Shaping a minibinder against a ubiquinone biosynthesis O-methyltransferase

The target was a ubiquinone biosynthesis O-methyltransferase from Alphaproteobacteria, or possibly one domain of it. Its site combined a largely hydrophobic helical surface with loops bearing aromatic, polar and positively charged side chains.

Target sequence: MGSIGASVRRAFGPYERHVSELYRRVFIDLESLADCIQDWADPTAICEIGCGEGALAERLCRDFPDASYLGIDIIPQLGRMYDGERAEFRQIAAQDLAEERSGQFDLVVINDVMHHVPVAIRADILQAAKKLLMPGSVLVFKDWLRRSTPIHAACYVADVYIGGDKNVAYMAMEEQRELIASVFGSEAVAAEQSIRPWSQNHAFKVVR

Starting minibinder, 77 residues: GKKEYLKKLFEEMEDIQQKILIELMKIMIELVKKKRNEGDEEEAKKTFEEYTEVIFKLAEVFTKINDLFEKIIKKAD

All structures and effects on binding here were computed predictions, plausible guesses that were never measured.

The binder began with two helices against the site. On the first, E11, E14 and D15 formed salt bridges with target R147, while Q17, Q18 and L21 gathered around target W198. Farther along, binder M25 lay against target Y23 and V26, and binder M28, I29 and V32 covered target F12. The second helix set hydrophobic side chains against target V19 and L22, and its D67 paired with target R196.

The first variant, E14Q/I29K/R36K, lowered predicted affinity relative to the starting design. Binder E14 had paired with target R147 and hydrogen-bonded to S199, binder I29 had touched target F12, and binder R36 had bonded to the backbone of target A11. The variant could not be placed reliably. Losing a salt bridge or putting charge beside a phenyl ring could have hurt, but the effects were inseparable.

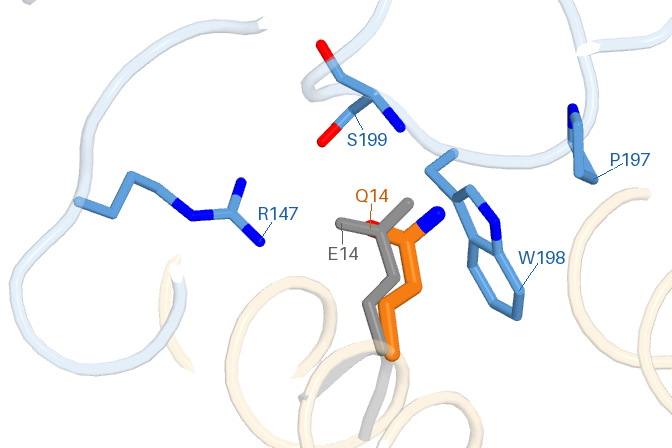
E14Q overlaid on the earlier pose near target R147, W198 and S199, with the old side chain gray, the new one orange and target residues blue. These views use one predicted model apiece and draw its polar contacts as dashes; the text follows the consensus of the predictions, so the two can differ.

Introduced into the starting design, M25K produced essentially no change in predicted binding. The lysine kept methionine's contact with target Y23 but not V26, and the binder shifted. Binder K45 gained a hydrogen bond to target Y15, which may have offset lost packing and the broken salt bridge between binder E11 and target R147.

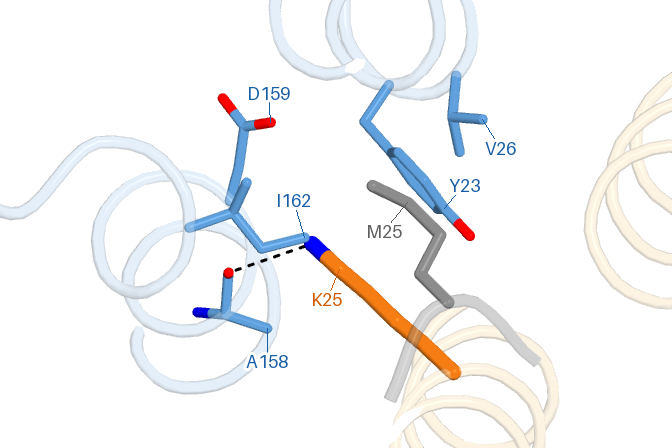
M25K beside target Y23, V26 and D159.

The Q18F variant had lower predicted affinity than the starting design. Binder Q18 had rested against target W144 and W198 while hydrogen-bonding to Q200. Phenylalanine might seem a natural neighbor for tryptophans, but it is bulkier and cannot make that bond, which may explain why no convincing complex emerged.

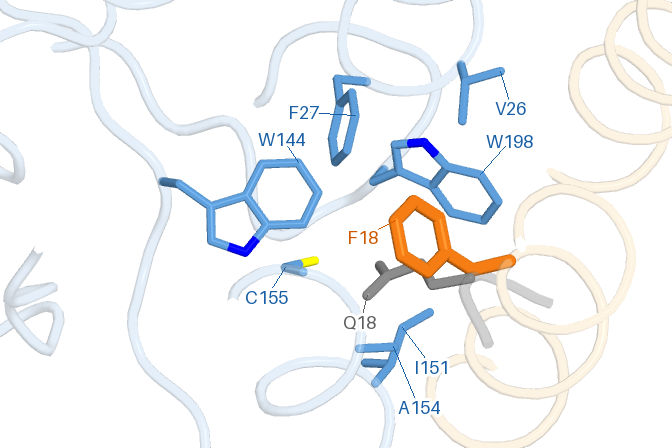
Q18F among target F27, W144 and W198.

Given E11V, binding was expected to be about unaltered. Valine still touched target R147 but could not form a salt bridge. That pairing appeared dispensable, perhaps because binder E14 and D15 already supplied the arginine with negative partners. The mutation was not kept.

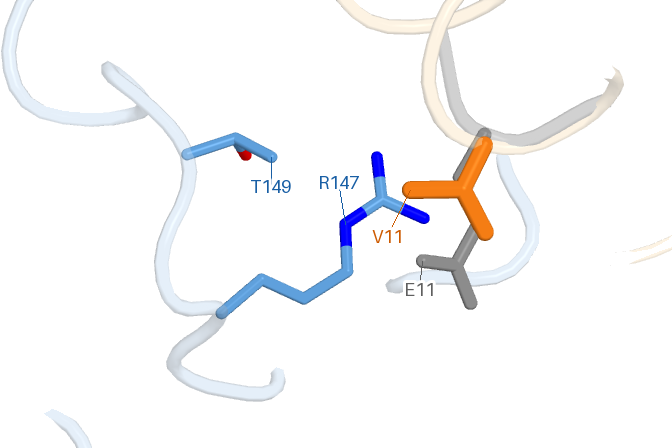
E11V near target R147 and T149.

With E11G/Q17V/T63Q, the binder was predicted to hold the target less tightly. The original side chains had met target R147, W198 and, only faintly, R196 and P197, respectively. The new arrangement was uncertain. Glycine and valine both favor helices less than the residues they replaced, so a less stable first helix was one possible cause.

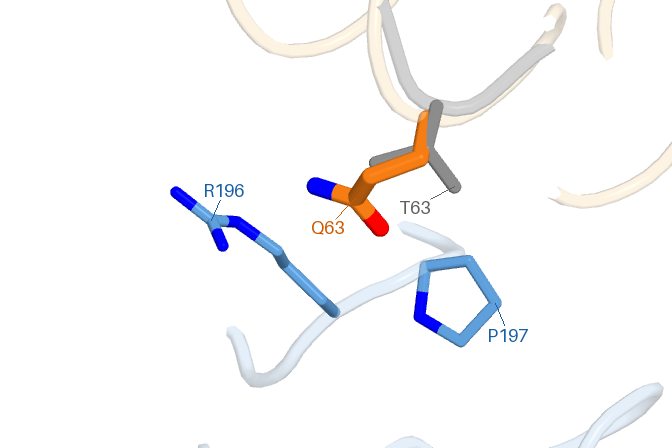
T63Q overlaid on the earlier pose near target R196 and P197.

For M28I, the computed verdict on binding was neutral. Methionine had reached target F12, whereas the shorter isoleucine found no lasting partner, and binder E11 lost its salt bridge to target R147. Binder I29 and V32 presumably covered the phenylalanine well enough. The starting design remained the best design so far.

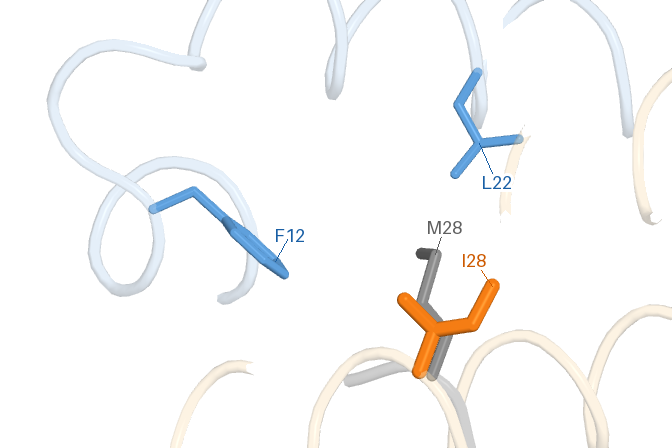
M28I with target F12 and L22.

The N66E mutation sharply lowered predicted affinity. Binder N66 had only grazed target P197 and W198, yet with glutamate there was no dependable placement of the binder. Such faint contacts did not explain so large a loss, although a longer, charged side chain may have fitted poorly against this loop.

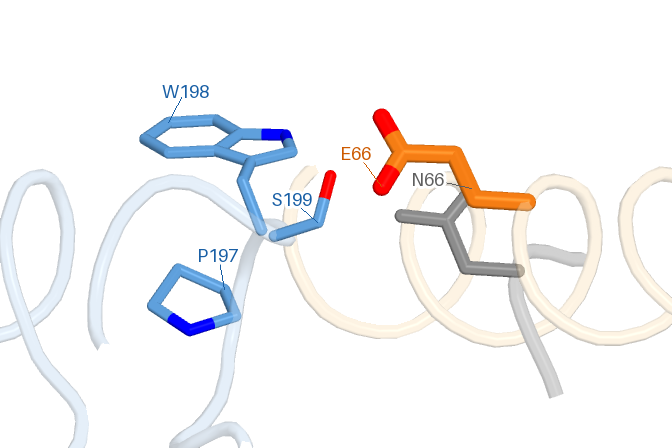
N66E beside target P197, W198 and S199.

Introduced into the starting design, D15Q/Q17M/Q18H produced a large loss in predicted binding. Binder D15 had paired with target R147 and hydrogen-bonded to T149, binder Q17 had touched target W198, and binder Q18 had bonded to target Q200. No reliable new contacts could be read. Removing the charge at 15 or reshaping the polar group at 18 could have contributed, but no single mutation could be blamed.

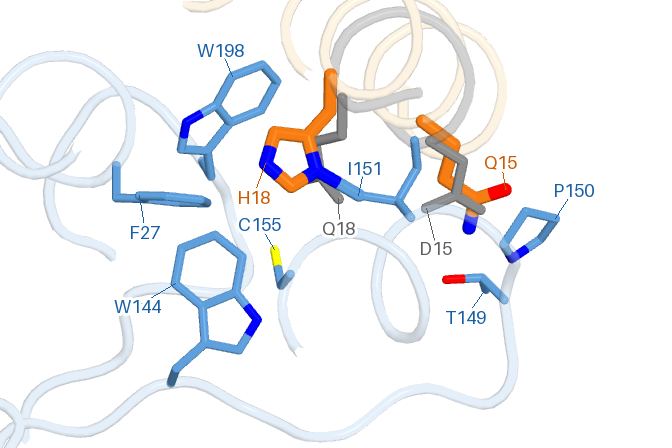
Q18H and D15Q near target W144, T149 and W198.

The E14N/K45E/F56K variant fell far below the starting design in predicted affinity. Binder E14 had engaged target R147, W198 and S199, binder K45 had leaned on target Y15, and binder F56 had covered target L22 and R25. The new binding geometry was unresolved. Plausible costs included the lost charge at 14 and a lysine brought close to the positive target R25.

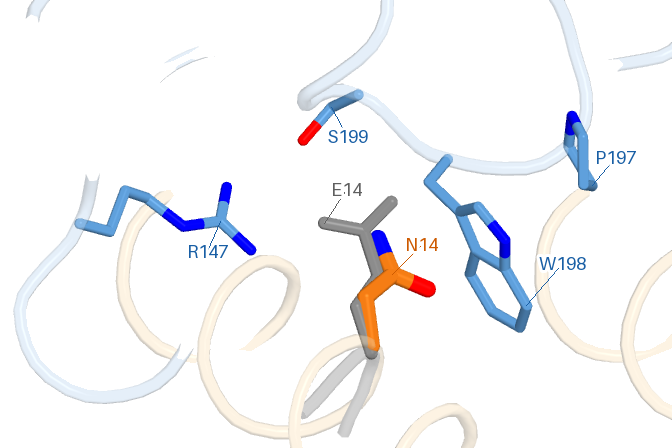
E14N overlaid on the earlier pose near target R147, W198 and S199.

Given F62W, binding was expected to be diminished. Binder F62 had made no persistent contact with the target, and the variant had no trustworthy docked position, so the contacts offered no explanation.

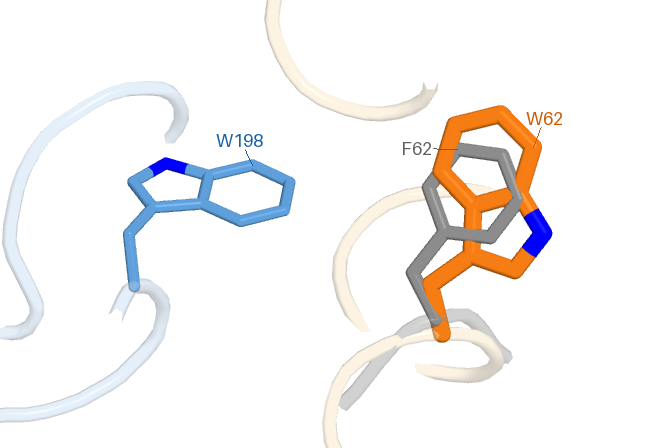
F62W overlaid on the earlier pose beside target W198.

With Q17M alone, the binder was predicted to hold the target more tightly. Both side chains lay against target W198, but flexible, nonpolar methionine probably suited the indole ring better than an amide did. Elsewhere, binder K26 and E30 reached target Y161 and binder R36 bonded to the backbone of target F12, while binder E11 lost its salt bridge. This became the best design so far. The same mutation had appeared in D15Q/Q17M/Q18H, showing how an unfavorable combination can hide a useful change.

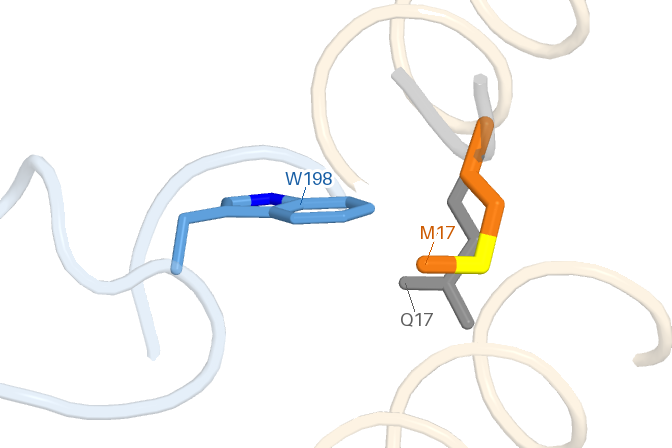
Q17M beside target W198.

For M25F, added to the Q17M design, the computed verdict was neutral. Binder M25 had by then been touching target L22, V26 and I162, and phenylalanine exchanged I162 for Y23. Binder T52 gained contact with target L22, but binder E30 lost its hydrogen bond to target Y161. The changes seemed to cancel, and methionine stayed.

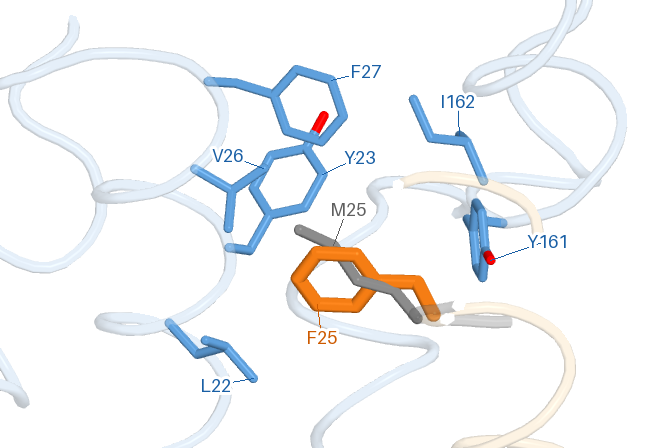
M25F among target L22, Y23, V26 and I162.

Together, L21F/E30N/N66G lowered predicted affinity relative to the Q17M design. Phenylalanine at 21 met target V26 and W198, just as leucine had. The other mutations removed hydrogen bonds from binder E30 to target Y161 and from binder N66 to the backbone of target P197, and nearby packing on both target residues also disappeared. The larger ring apparently did not compensate, though its own effect was not isolated.

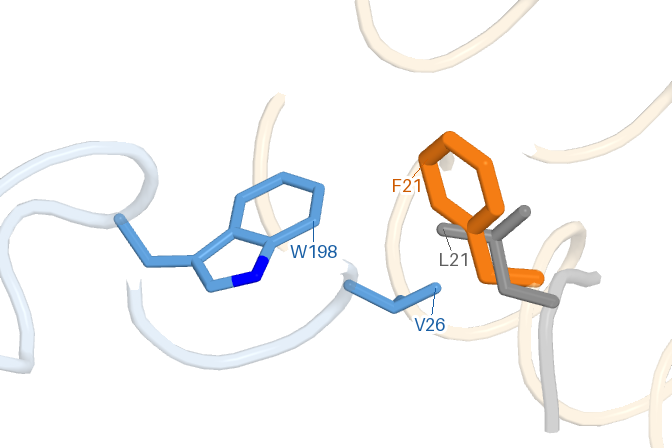
L21F with target V26 and W198.

Introduced into the Q17M design, T63H produced a large gain in predicted binding. Threonine had touched only target P197. Histidine lay against target V26, P197 and W198 and hydrogen-bonded to the backbone of V26, so its longer, polar ring seemed well suited to spanning the gap between helix and loop. Binder A59 also met target V26, and binder E60 and E11 formed salt bridges with target R25 and R147, respectively, although the first helix gave up some packing. Q17M/T63H became the best design so far.

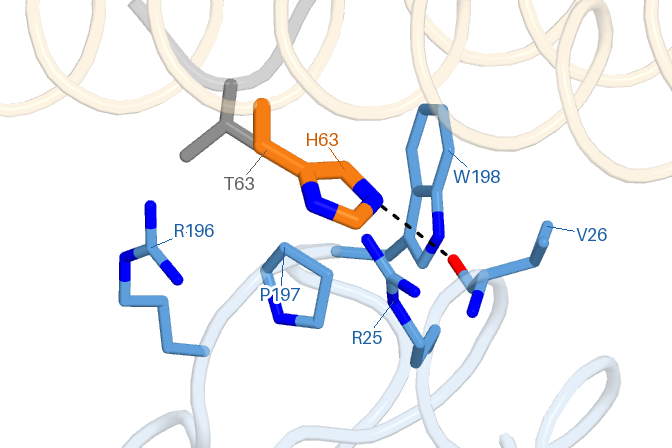
T63H among target V26, P197 and W198.

The Q18I variant had far lower predicted affinity than Q17M/T63H. Isoleucine preserved the packing against target W144 and W198 but lost the hydrogen bond to Q200, and a backbone hydrogen bond from binder K45 to target Y15 also vanished. Read alongside Q18F and the combination containing Q18H, this suggested that the position needed glutamine's particular reach and hydrogen-bonding geometry.

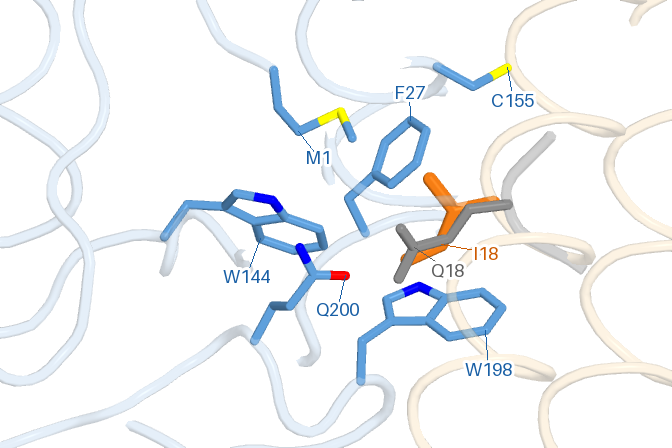
Q18I near target W144, W198 and Q200.

Given E60Y, binding was expected to be greatly diminished relative to Q17M/T63H. Binder E60 had formed a salt bridge with target R25, and the tyrosine variant could not be docked with confidence. Either the missing charge or the bulky new ring could have been responsible.

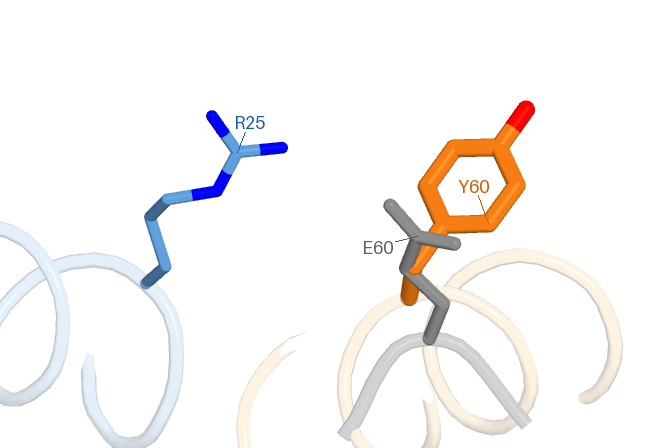
E60Y beside target R25.

With M25F/F48L/F56L, the binder was predicted to hold the target more tightly than Q17M/T63H did. Binder position 25 moved from target I4, V26 and F27 to L22, Y23 and V26. Leucine at 48 kept target Y15 and H18 but released F12 and V19, while leucine at 56 kept target L22 and R25. Binder V32 and R36 now reached target Y15, and binder T52 hydrogen-bonded to target H18. Since M25F alone had been neutral in an earlier background, the smaller leucines may have let the helices settle around the new ring. Binder E60 lost its salt bridge despite the gain, hinting that the cost of E60Y involved more than that pairing. All three mutations were kept.

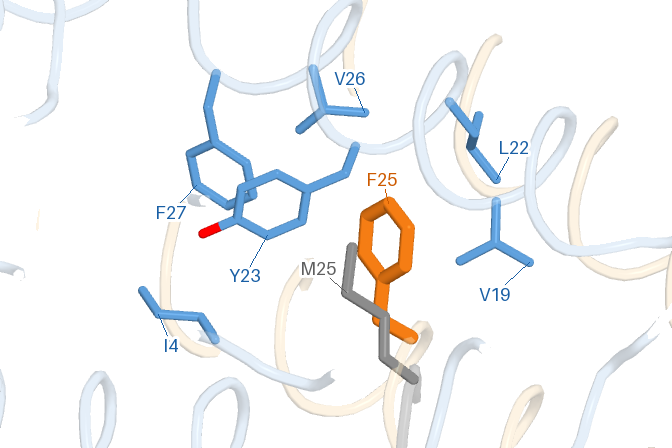
M25F among target L22, Y23, V26 and F27.

The best design overall was Q17M/M25F/F48L/F56L/T63H. It was predicted to bind far better than the starting design, with a confidently modelled interface.

Final sequence: GKKEYLKKLFEEMEDIMQKILIELFKIMIELVKKKRNEGDEEEAKKTLEEYTEVILKLAEVFHKINDLFEKIIKKAD

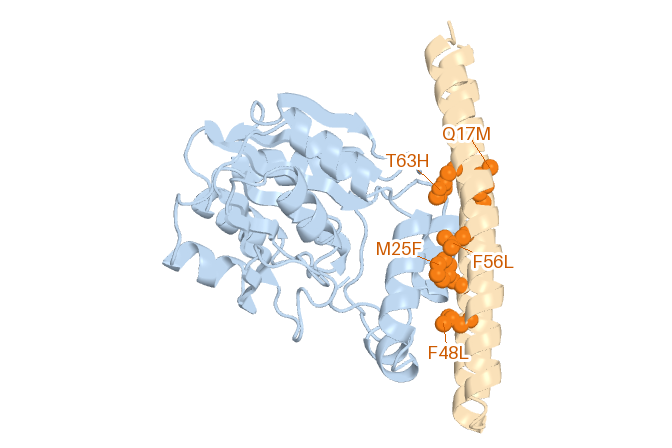
The final complex, with the target pale blue, the binder pale orange and the side chains that differ from the start as orange spheres.

Overall, the predictions favored a binder that surrounded target W198 with both nonpolar packing and well-placed hydrogen bonds. On the binder, that meant methionine at 17, glutamine at 18 to reach target Q200, and histidine at 63 to reach the backbone of target V26. Acidic side chains at binder 14 and 15 paired with target R147, and one at 67 with target R196, though none was tested alone. Along the target's helical surface, from F12 to F27, the favored design used hydrophobic residues at binder 21, 22, 29 and 32, and phenylalanine at 25 combined with leucines at 48 and 56.

Binder positions 11, 25 and 28 tolerated the single substitutions tried. The predictions argued against replacing binder Q18 with a hydrophobic residue, putting glutamate at 66, or placing tyrosine at 60 or tryptophan at 62. They also disfavored every combination that removed the negative charge at binder 14 or 15.